# Fitting a minibinder to a DUF306 domain

A phenylalanine lies exposed on a sheet of the DUF306 domain-containing protein from Croceivirga radicis, with an isoleucine and a methionine nearby and charged residues around them. This is the site our 64-residue minibinder faces. All structures and binding outcomes here are computed predictions, with nothing measured at the bench.

Target sequence: MADKNAKQEAKKIEIDPKKKATKTEVGTANIHDIWILERIDNVAANEVFTNKEAPFLEVNTKTKRLMGTTGCYEYYSNLKLDGHKISLSEFVSMEKACNQELSIEKEFLNQLKQIDSFSVAPLKLIFSTKEKNILEFKKVD

Starting binder: DLRFEIGDIQFYFRFRRDGKDYVVNLFIFSPNGPYFFRVRASTKEELAEKAVFRLYEALREILQ

Structure prediction before any mutation:
Amino acid sequence: MADKNAKQEAKKIEIDPKKKATKTEVGTANIHDIWILERIDNVAANEVFTNKEAPFLEVNTKTKRLMGTTGCYEYYSNLKLDGHKISLSEFVSMEKACNQELSIEKEFLNQLKQIDSFSVAPLKLIFSTKEKNILEFKKVD
Amino acid sequence: DLRFEIGDIQFYFRFRRDGKDYVVNLFIFSPNGPYFFRVRASTKEELAEKAVFRLYEALREILQ
């Protein structure tokens, strides 16, 4: 059983006969995932969403839906992707019963509903608005 | 990290350690909205038992 690593790698090499010059494909960036807010307008989420979870959301490219929560709000929207453009339509948010300060959650929702472009990498998703707001998410791990 | 779907419902399980604790974050996205649960335990066995119970409770609510 001398070549366990070679067995696994040999299967990949046999499928692709090119030697090590074969591009090791960097994981394809896939926006269809769950994402948690890391920064809003270059401010770390953990500095403004203190004592609660940062907002998270699912981008679902099969159902063309975006859905998530800020803690005190749940929200959902239809989405459309075109190249690096994204648009949300029929955005709905509902406040849950909360006795917490809501201004940062409202600001996040205001920016989210206005996004018009995105960039995605294997572990990072960035939304931008025409007003140059930046919402930076990391892949939920 | 585990993702799967049943019908229109998407499930995401994210496992991590937090100091000595084992943690799983459960994300469920259904047509009726998102559900989030965090389960924490000191052993993997306890985590599994708690997570299964919480998942069962969530599914009963979602499928009403």

At the start, the binder's Tyr12, Phe27, Phe29, Pro34 and Phe36 cover the patch around the target's Ile34, Phe56 and Met67. At its edges, binder Glu5, Arg14 and Arg38 pair with target Lys62, Asp33 and Glu53, respectively. Each design is made from, and compared with, the best design so far.

## Gln10Arg and Pro31Asp

It would seem that Gln10Arg with Pro31Asp leaves predicted affinity higher, and both carry forward. On the binder's second strand, Gln10 rests against target Glu58, whereas arginine forms a salt bridge with it. Loop residue Pro31 grazes target Arg65, and its replacement has no steady partner here. The charge pair plausibly helps, but the binder also docks differently, and neither mutation is tested alone.

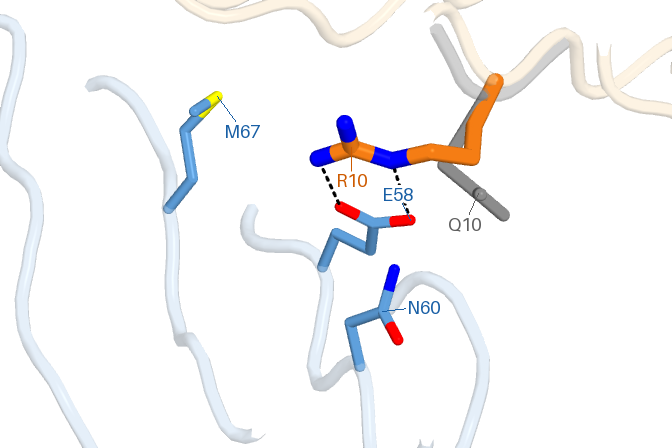
Gln10Arg, with the old side chain gray, the new one orange, and target Glu58, Asn60 and Met67 blue. These views use one predicted model apiece and draw its polar contacts as dashes; the text goes by what most predictions agree on, which may be fewer bonds.

## Ile6Tyr and Arg16Tyr

With Ile6Tyr and Arg16Tyr, the binder is predicted to underperform the best design so far, so both are dropped. Beforehand, first-strand Ile6 has no stable contact and second-strand Arg16 only brushes target Asp141. The variant cannot be placed reliably, which such sparse contacts do not explain.

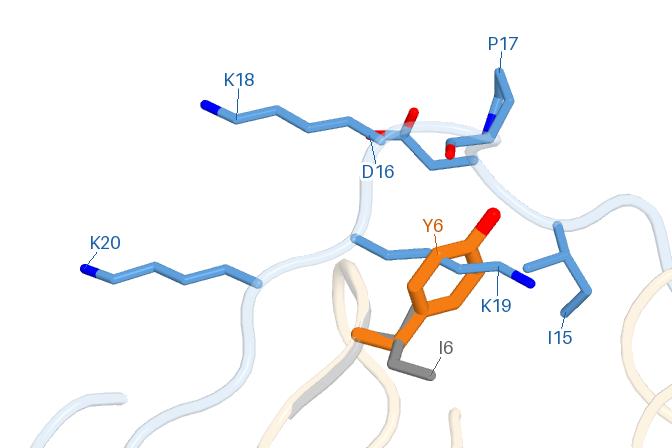
Ile6Tyr, shown with the target stretch from Ile15 to Lys20.

## Asn32Pro and Val52Leu

In the model, Asn32Pro and Val52Leu render the binder less sticky toward the target, and the pair is set aside. Loop residue Asn32 skims target Glu74 and Tyr76, and helical Val52 skims target Asn5. After mutation the docking is uncertain. Proline may restrict the loop unfavorably, though that is conjecture.

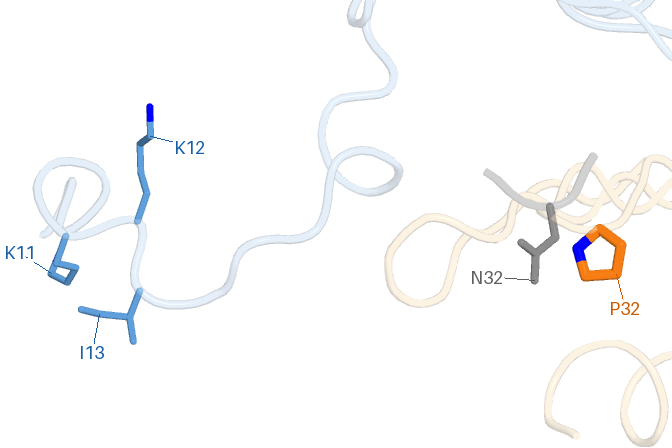
Asn32Pro, shown with target Lys11, Lys12 and Ile13.

## Tyr12Lys and Leu63Val

Tyr12Lys with Leu63Val appears to leave computed affinity far lower, and neither is kept. Second-strand Tyr12 lies against target Ile34 and Glu58 and hydrogen-bonds to the latter, while helical Leu63 has no steady contact. No convincing complex emerges. Lysine could in principle pair with the glutamate, so I suspect the ring's packing is what is missed.

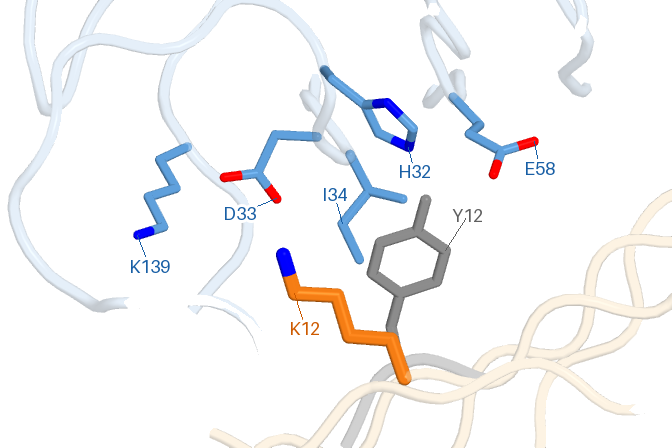
Tyr12Lys, shown with target Asp33, Ile34 and Glu58.

## Phe4Leu and Leu55Phe

Given Phe4Leu and Leu55Phe, the binder is expected to perform about like the best design so far, which stays in place. Neither original residue engages the target steadily. The binder shifts and first-strand Leu4 just reaches target Ile15, while helical Phe55 still has no partner. Both changes seem too peripheral to matter.

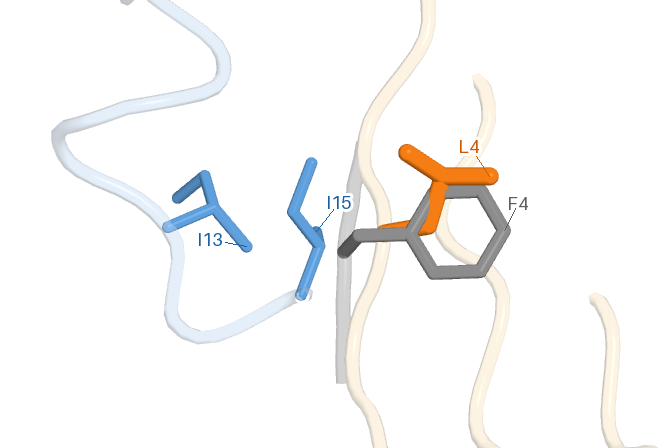
Phe4Leu, shown with target Ile13 and Ile15.

## Asn25Arg, Phe36Tyr and Val52Leu

As modelled, Asn25Arg, Phe36Tyr and Val52Leu make the binder stickier, and all three are kept. Third-strand Asn25 hardly reaches target Asp141, but in the shifted complex arginine forms salt bridges with both Asp141 and Glu53. On the fourth strand, Tyr36 preserves the packing against target Phe56 and adds packing and a hydrogen bond to Glu53. Helical Leu52 loses valine's faint contact with target Asn5. The new polar contacts are the likeliest explanation, although the credit cannot be divided.

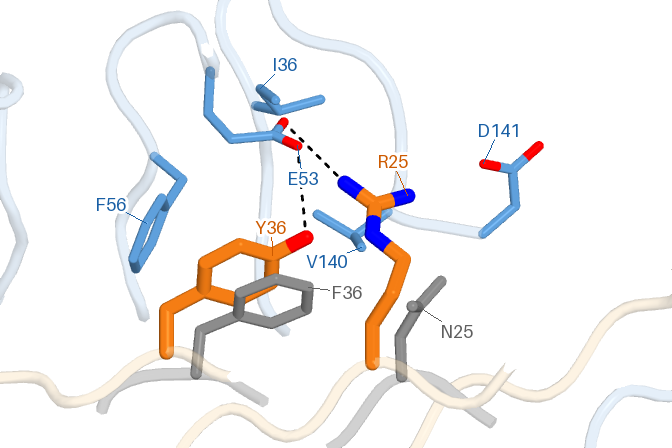
Phe36Tyr and Asn25Arg, shown with target Glu53, Phe56 and Asp141.

## Arg3Lys and Arg38Ile

It would seem that Arg3Lys with Arg38Ile lowers predicted affinity, so both arginines stay. First-strand Arg3 hydrogen-bonds to the side chain and backbone of target His32, and lysine loses the backbone bond. Fourth-strand Ile38 merely grazes target Glu53, where arginine makes a salt bridge.

As the binder shifts, its Arg25 gains a hydrogen bond to the backbone of target Asp141, but its Tyr12 and Pro34 lose contact with target Asp33 and Met67, respectively. The losses apparently outweigh the gain.

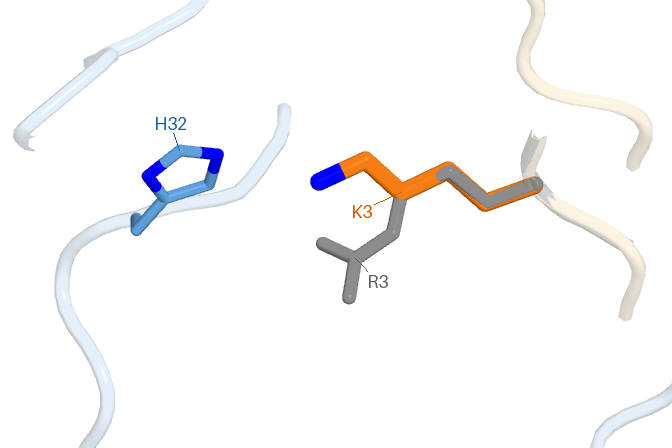
Arg3Lys, shown with target His32.

## Glu5Asp, Phe29Leu and Pro34Glu

With Glu5Asp, Phe29Leu and Pro34Glu, predicted binding falls far below the best design so far, and all are discarded. First-strand Glu5 by now only brushes target Lys62. Third-strand Phe29, however, covers target Ile34, Phe56, Glu58 and Met67, and fourth-strand Pro34 sits on Met67, Gly68, Thr69 and Glu74. The variant has no dependable placement. Leucine may underfill the patch, and glutamate may be repelled by target Glu74.

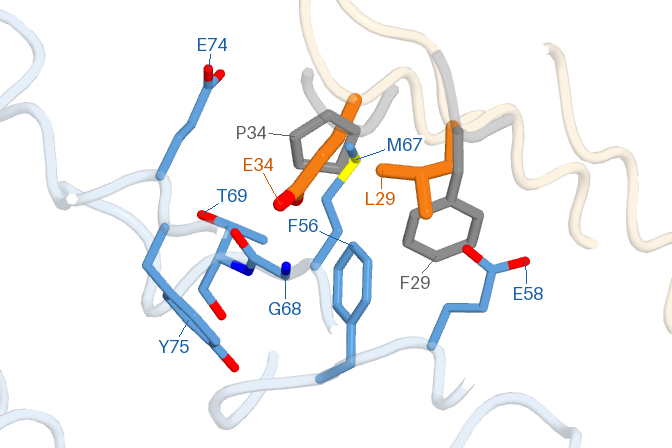
Pro34Glu and Phe29Leu, shown with target Phe56, Met67 and Glu74.

## Asp1Glu, Arg14Ala and Arg25Leu

In the prediction, Asp1Glu, Arg14Ala and Arg25Leu render the binder far less sticky, and none is retained. All three original residues make salt bridges to the target: terminal Asp1 with Lys139, second-strand Arg14 with Asp33, and Arg25 with Glu53 and Asp141. Arg14 also lies along target Ile34, Val140 and Asp141, hydrogen-bonding to the Val140 backbone. The docking becomes uncertain, plausibly because this acidic edge loses its positive partners.

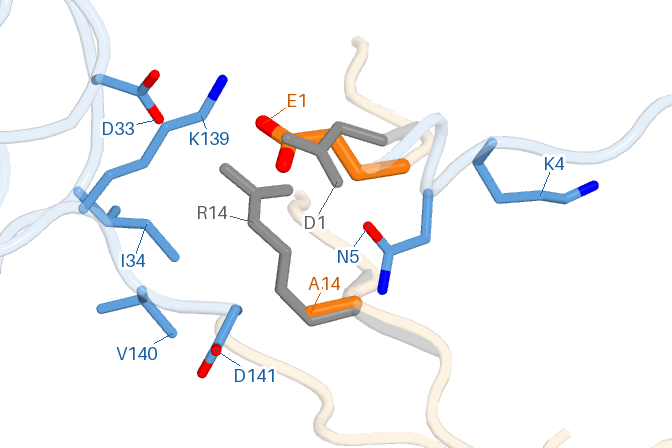
Arg14Ala and Asp1Glu, shown with target Asp33, Lys139, Val140 and Asp141.

## Pro34Ile

Pro34Ile appears to leave computed affinity higher, and it carries forward. The isoleucine keeps proline's contacts with target Met67, Gly68 and Glu74, trades Thr69 for Phe56, and makes a backbone hydrogen bond to Glu74. With the accompanying shift, binder Phe29 reaches target Leu57, while binder Tyr12 leaves target Asp33. Better hydrophobic coverage may contribute, as may the backbone NH that proline lacks.

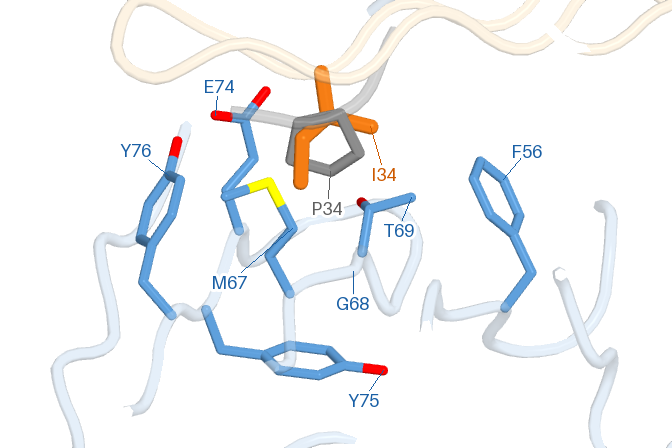
Pro34Ile, shown with target Phe56, Met67, Gly68 and Glu74.

## Phe4Val and Phe11Ile

Carrying Phe4Val and Phe11Ile, the binder is predicted to outperform the best design so far, and both are adopted. These positions, on the first and second strands, have no steady target contact before or after, so contacts do not explain the gain. The binder does shift, perhaps because beta-branched residues, which favor strands, adjust its sheet.

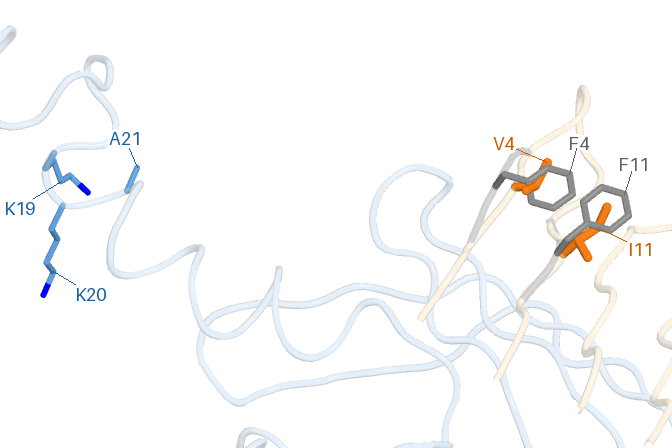
Phe4Val and Phe11Ile, shown with target Lys19, Lys20 and Ala21.

## Phe27Tyr, Phe29Asn and Ile34Thr

In the model, Phe27Tyr, Phe29Asn and Ile34Thr make the binder much less sticky, and all are rejected. Third-strand Phe27 covers target Ile34, Phe56 and Val140, while binder Phe29 and Ile34 both meet target Phe56 and Met67. No reliable complex is found afterward. Each mutation brings a polar group to a greasy surface, where shedding water probably goes unrewarded.

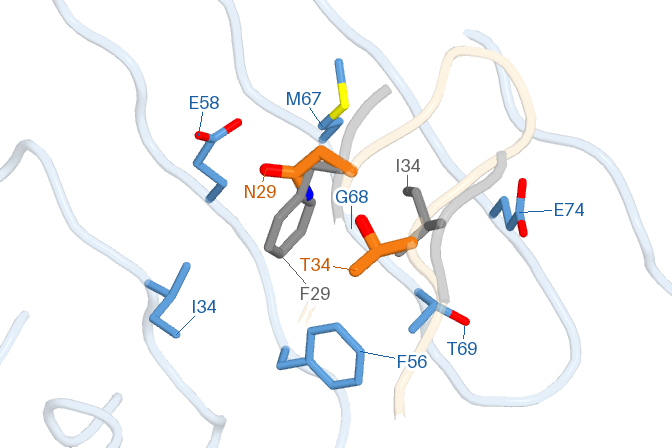
Binder Ile34Thr and Phe29Asn, shown with target Ile34, Phe56, Met67 and Glu74.

## Asp1Tyr, Asp31Gly and Arg38Phe

It would seem that Asp1Tyr, Asp31Gly and Arg38Phe leave predicted affinity far lower, so none stays. Binder position 1 swaps a glancing contact with target Lys139 for packing against Thr24. Loop residue Asp31 by now pairs with target Arg65, as Arg38 does with target Glu53, and neither replacement holds any contact. The binder shifts, and its Ile34 loses target Tyr76. The missing salt bridges are my main suspects.

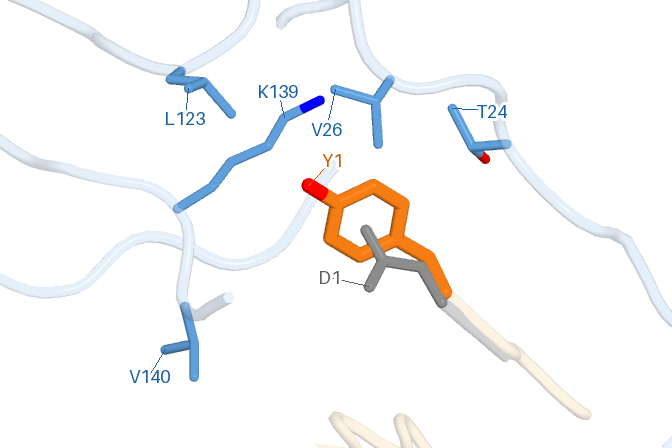
Asp1Tyr, shown with target Thr24, Val26 and Lys139.

## Phe27Leu and Arg38Tyr

With Phe27Leu and Arg38Tyr, the binder is expected to trail the best design so far by a wide margin, and both are dropped. They remove the ring over target Ile34, Phe56 and Val140 and the charge facing Glu53. The variant's placement is unresolved, and either loss could be responsible.

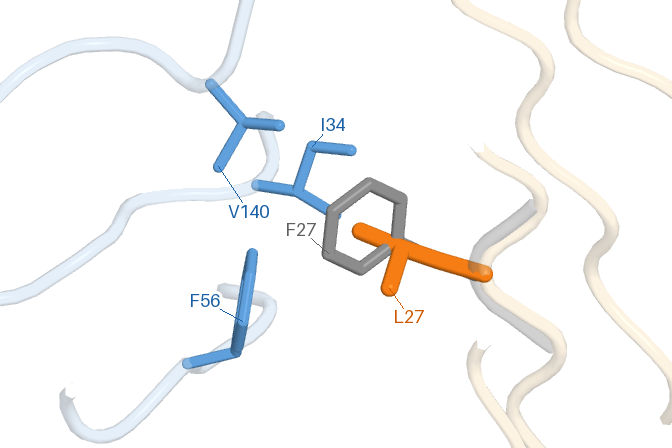
Phe27Leu, shown with target Ile34, Phe56 and Val140.

## Phe29Tyr

As modelled, Phe29Tyr renders the binder far less sticky, so phenylalanine stays. Its ring nestles among target Ile34, Phe56, Leu57, Glu58 and Met67, and with tyrosine no trustworthy docking remains. Since only a hydroxyl is added, I infer that this spot lacks either the room or a hydrogen-bond partner for it.

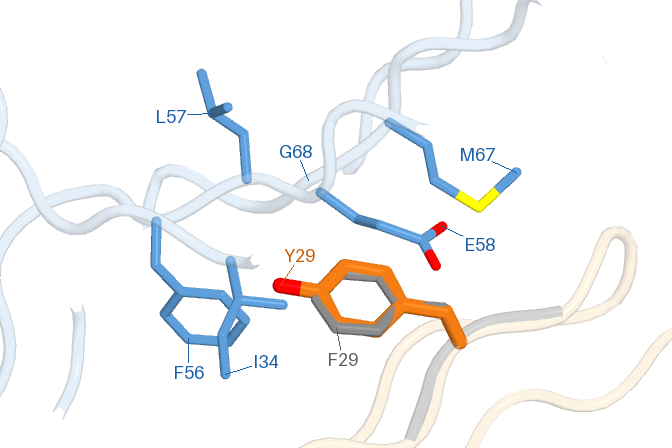
Phe29Tyr, shown with target Ile34, Phe56, Leu57, Glu58 and Met67.

## Ile34Leu

The binder's Ile34Leu appears to leave computed affinity lower and is not kept. Leucine still meets target Phe56, Met67 and Gly68, but exchanges Glu74 and Tyr76 for Thr69. The binder moves: its Glu5 pairs with target Lys62 and its Arg16 meets target Asp141, while its Phe29 loses target Leu57 and its Asp31 loses the bridge to target Arg65. The two isomers are similarly hydrophobic, so shape probably makes the difference.

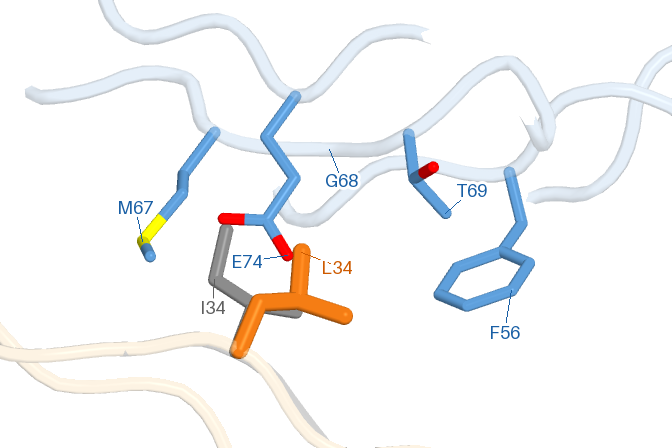
Binder Ile34Leu, shown with target Phe56, Met67, Thr69 and Glu74.

## Tyr12Phe and Phe29Tyr

Given Tyr12Phe and Phe29Tyr, the binder is predicted to fall far short of the best design so far, and neither is adopted. Binder position 12 loses the hydroxyl available to bond with target Glu58, position 29 gains one at the hydrophobic patch, and the docking is again uncertain. Phe29Tyr alone already causes a large drop, so Tyr12Phe cannot be judged.

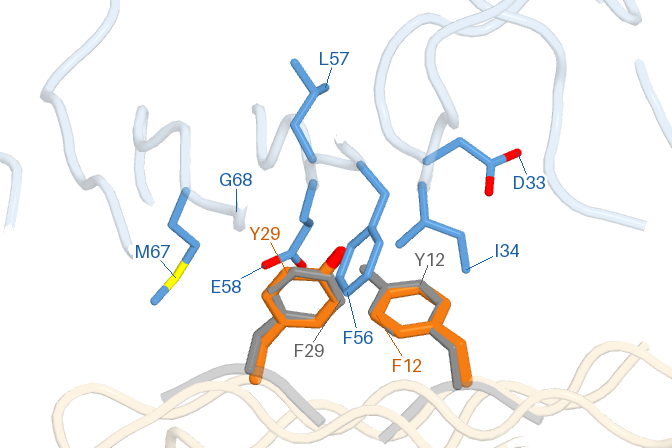
Phe29Tyr and Tyr12Phe, shown with target Ile34, Phe56, Glu58 and Met67.

## What this target wants

The best design overall is the one completed by Phe4Val and Phe11Ile, which also carries Gln10Arg, Asn25Arg, Pro31Asp, Pro34Ile, Phe36Tyr and Val52Leu. It is predicted to bind far better than the start, with a confidently modelled interface.

Final binder: DLRVEIGDIRIYFRFRRDGKDYVVRLFIFSDNGIYYFRVRASTKEELAEKALFRLYEALREILQ

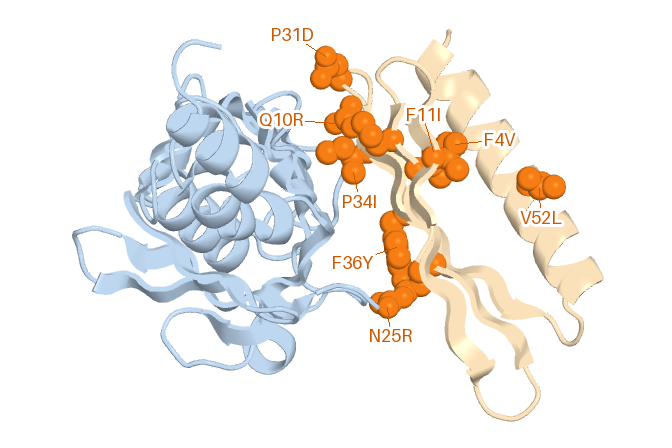
The final complex, with the target pale blue, the binder pale orange, and side chains that differ from the start as orange spheres.

The predictions favor a hydrophobic center over the target's Ile34, Phe56 and Met67, supplied by phenylalanines at binder positions 27 and 29 and isoleucine at 34. Single mutations support phenylalanine over tyrosine at 29, and isoleucine over proline or leucine at 34. The other preferences rest on contacts and combined mutations. Beside the center, binder Tyr12 and Tyr36 offer rings that pack while hydrogen-bonding to target Glu58 and Glu53, respectively.

Around the mostly acidic rim, the predictions favor arginines: binder Arg10 at target Glu58, Arg14 at Asp33, Arg38 at Glu53, Arg3 at His32, and Arg25, which ends up bonded to the backbone of Asp141. Binder Asp31 complements target Arg65. The changes to avoid, on this computed evidence, are smaller or more polar side chains in the center, even one extra hydroxyl at position 29, and uncharged replacements for the rim's salt bridges.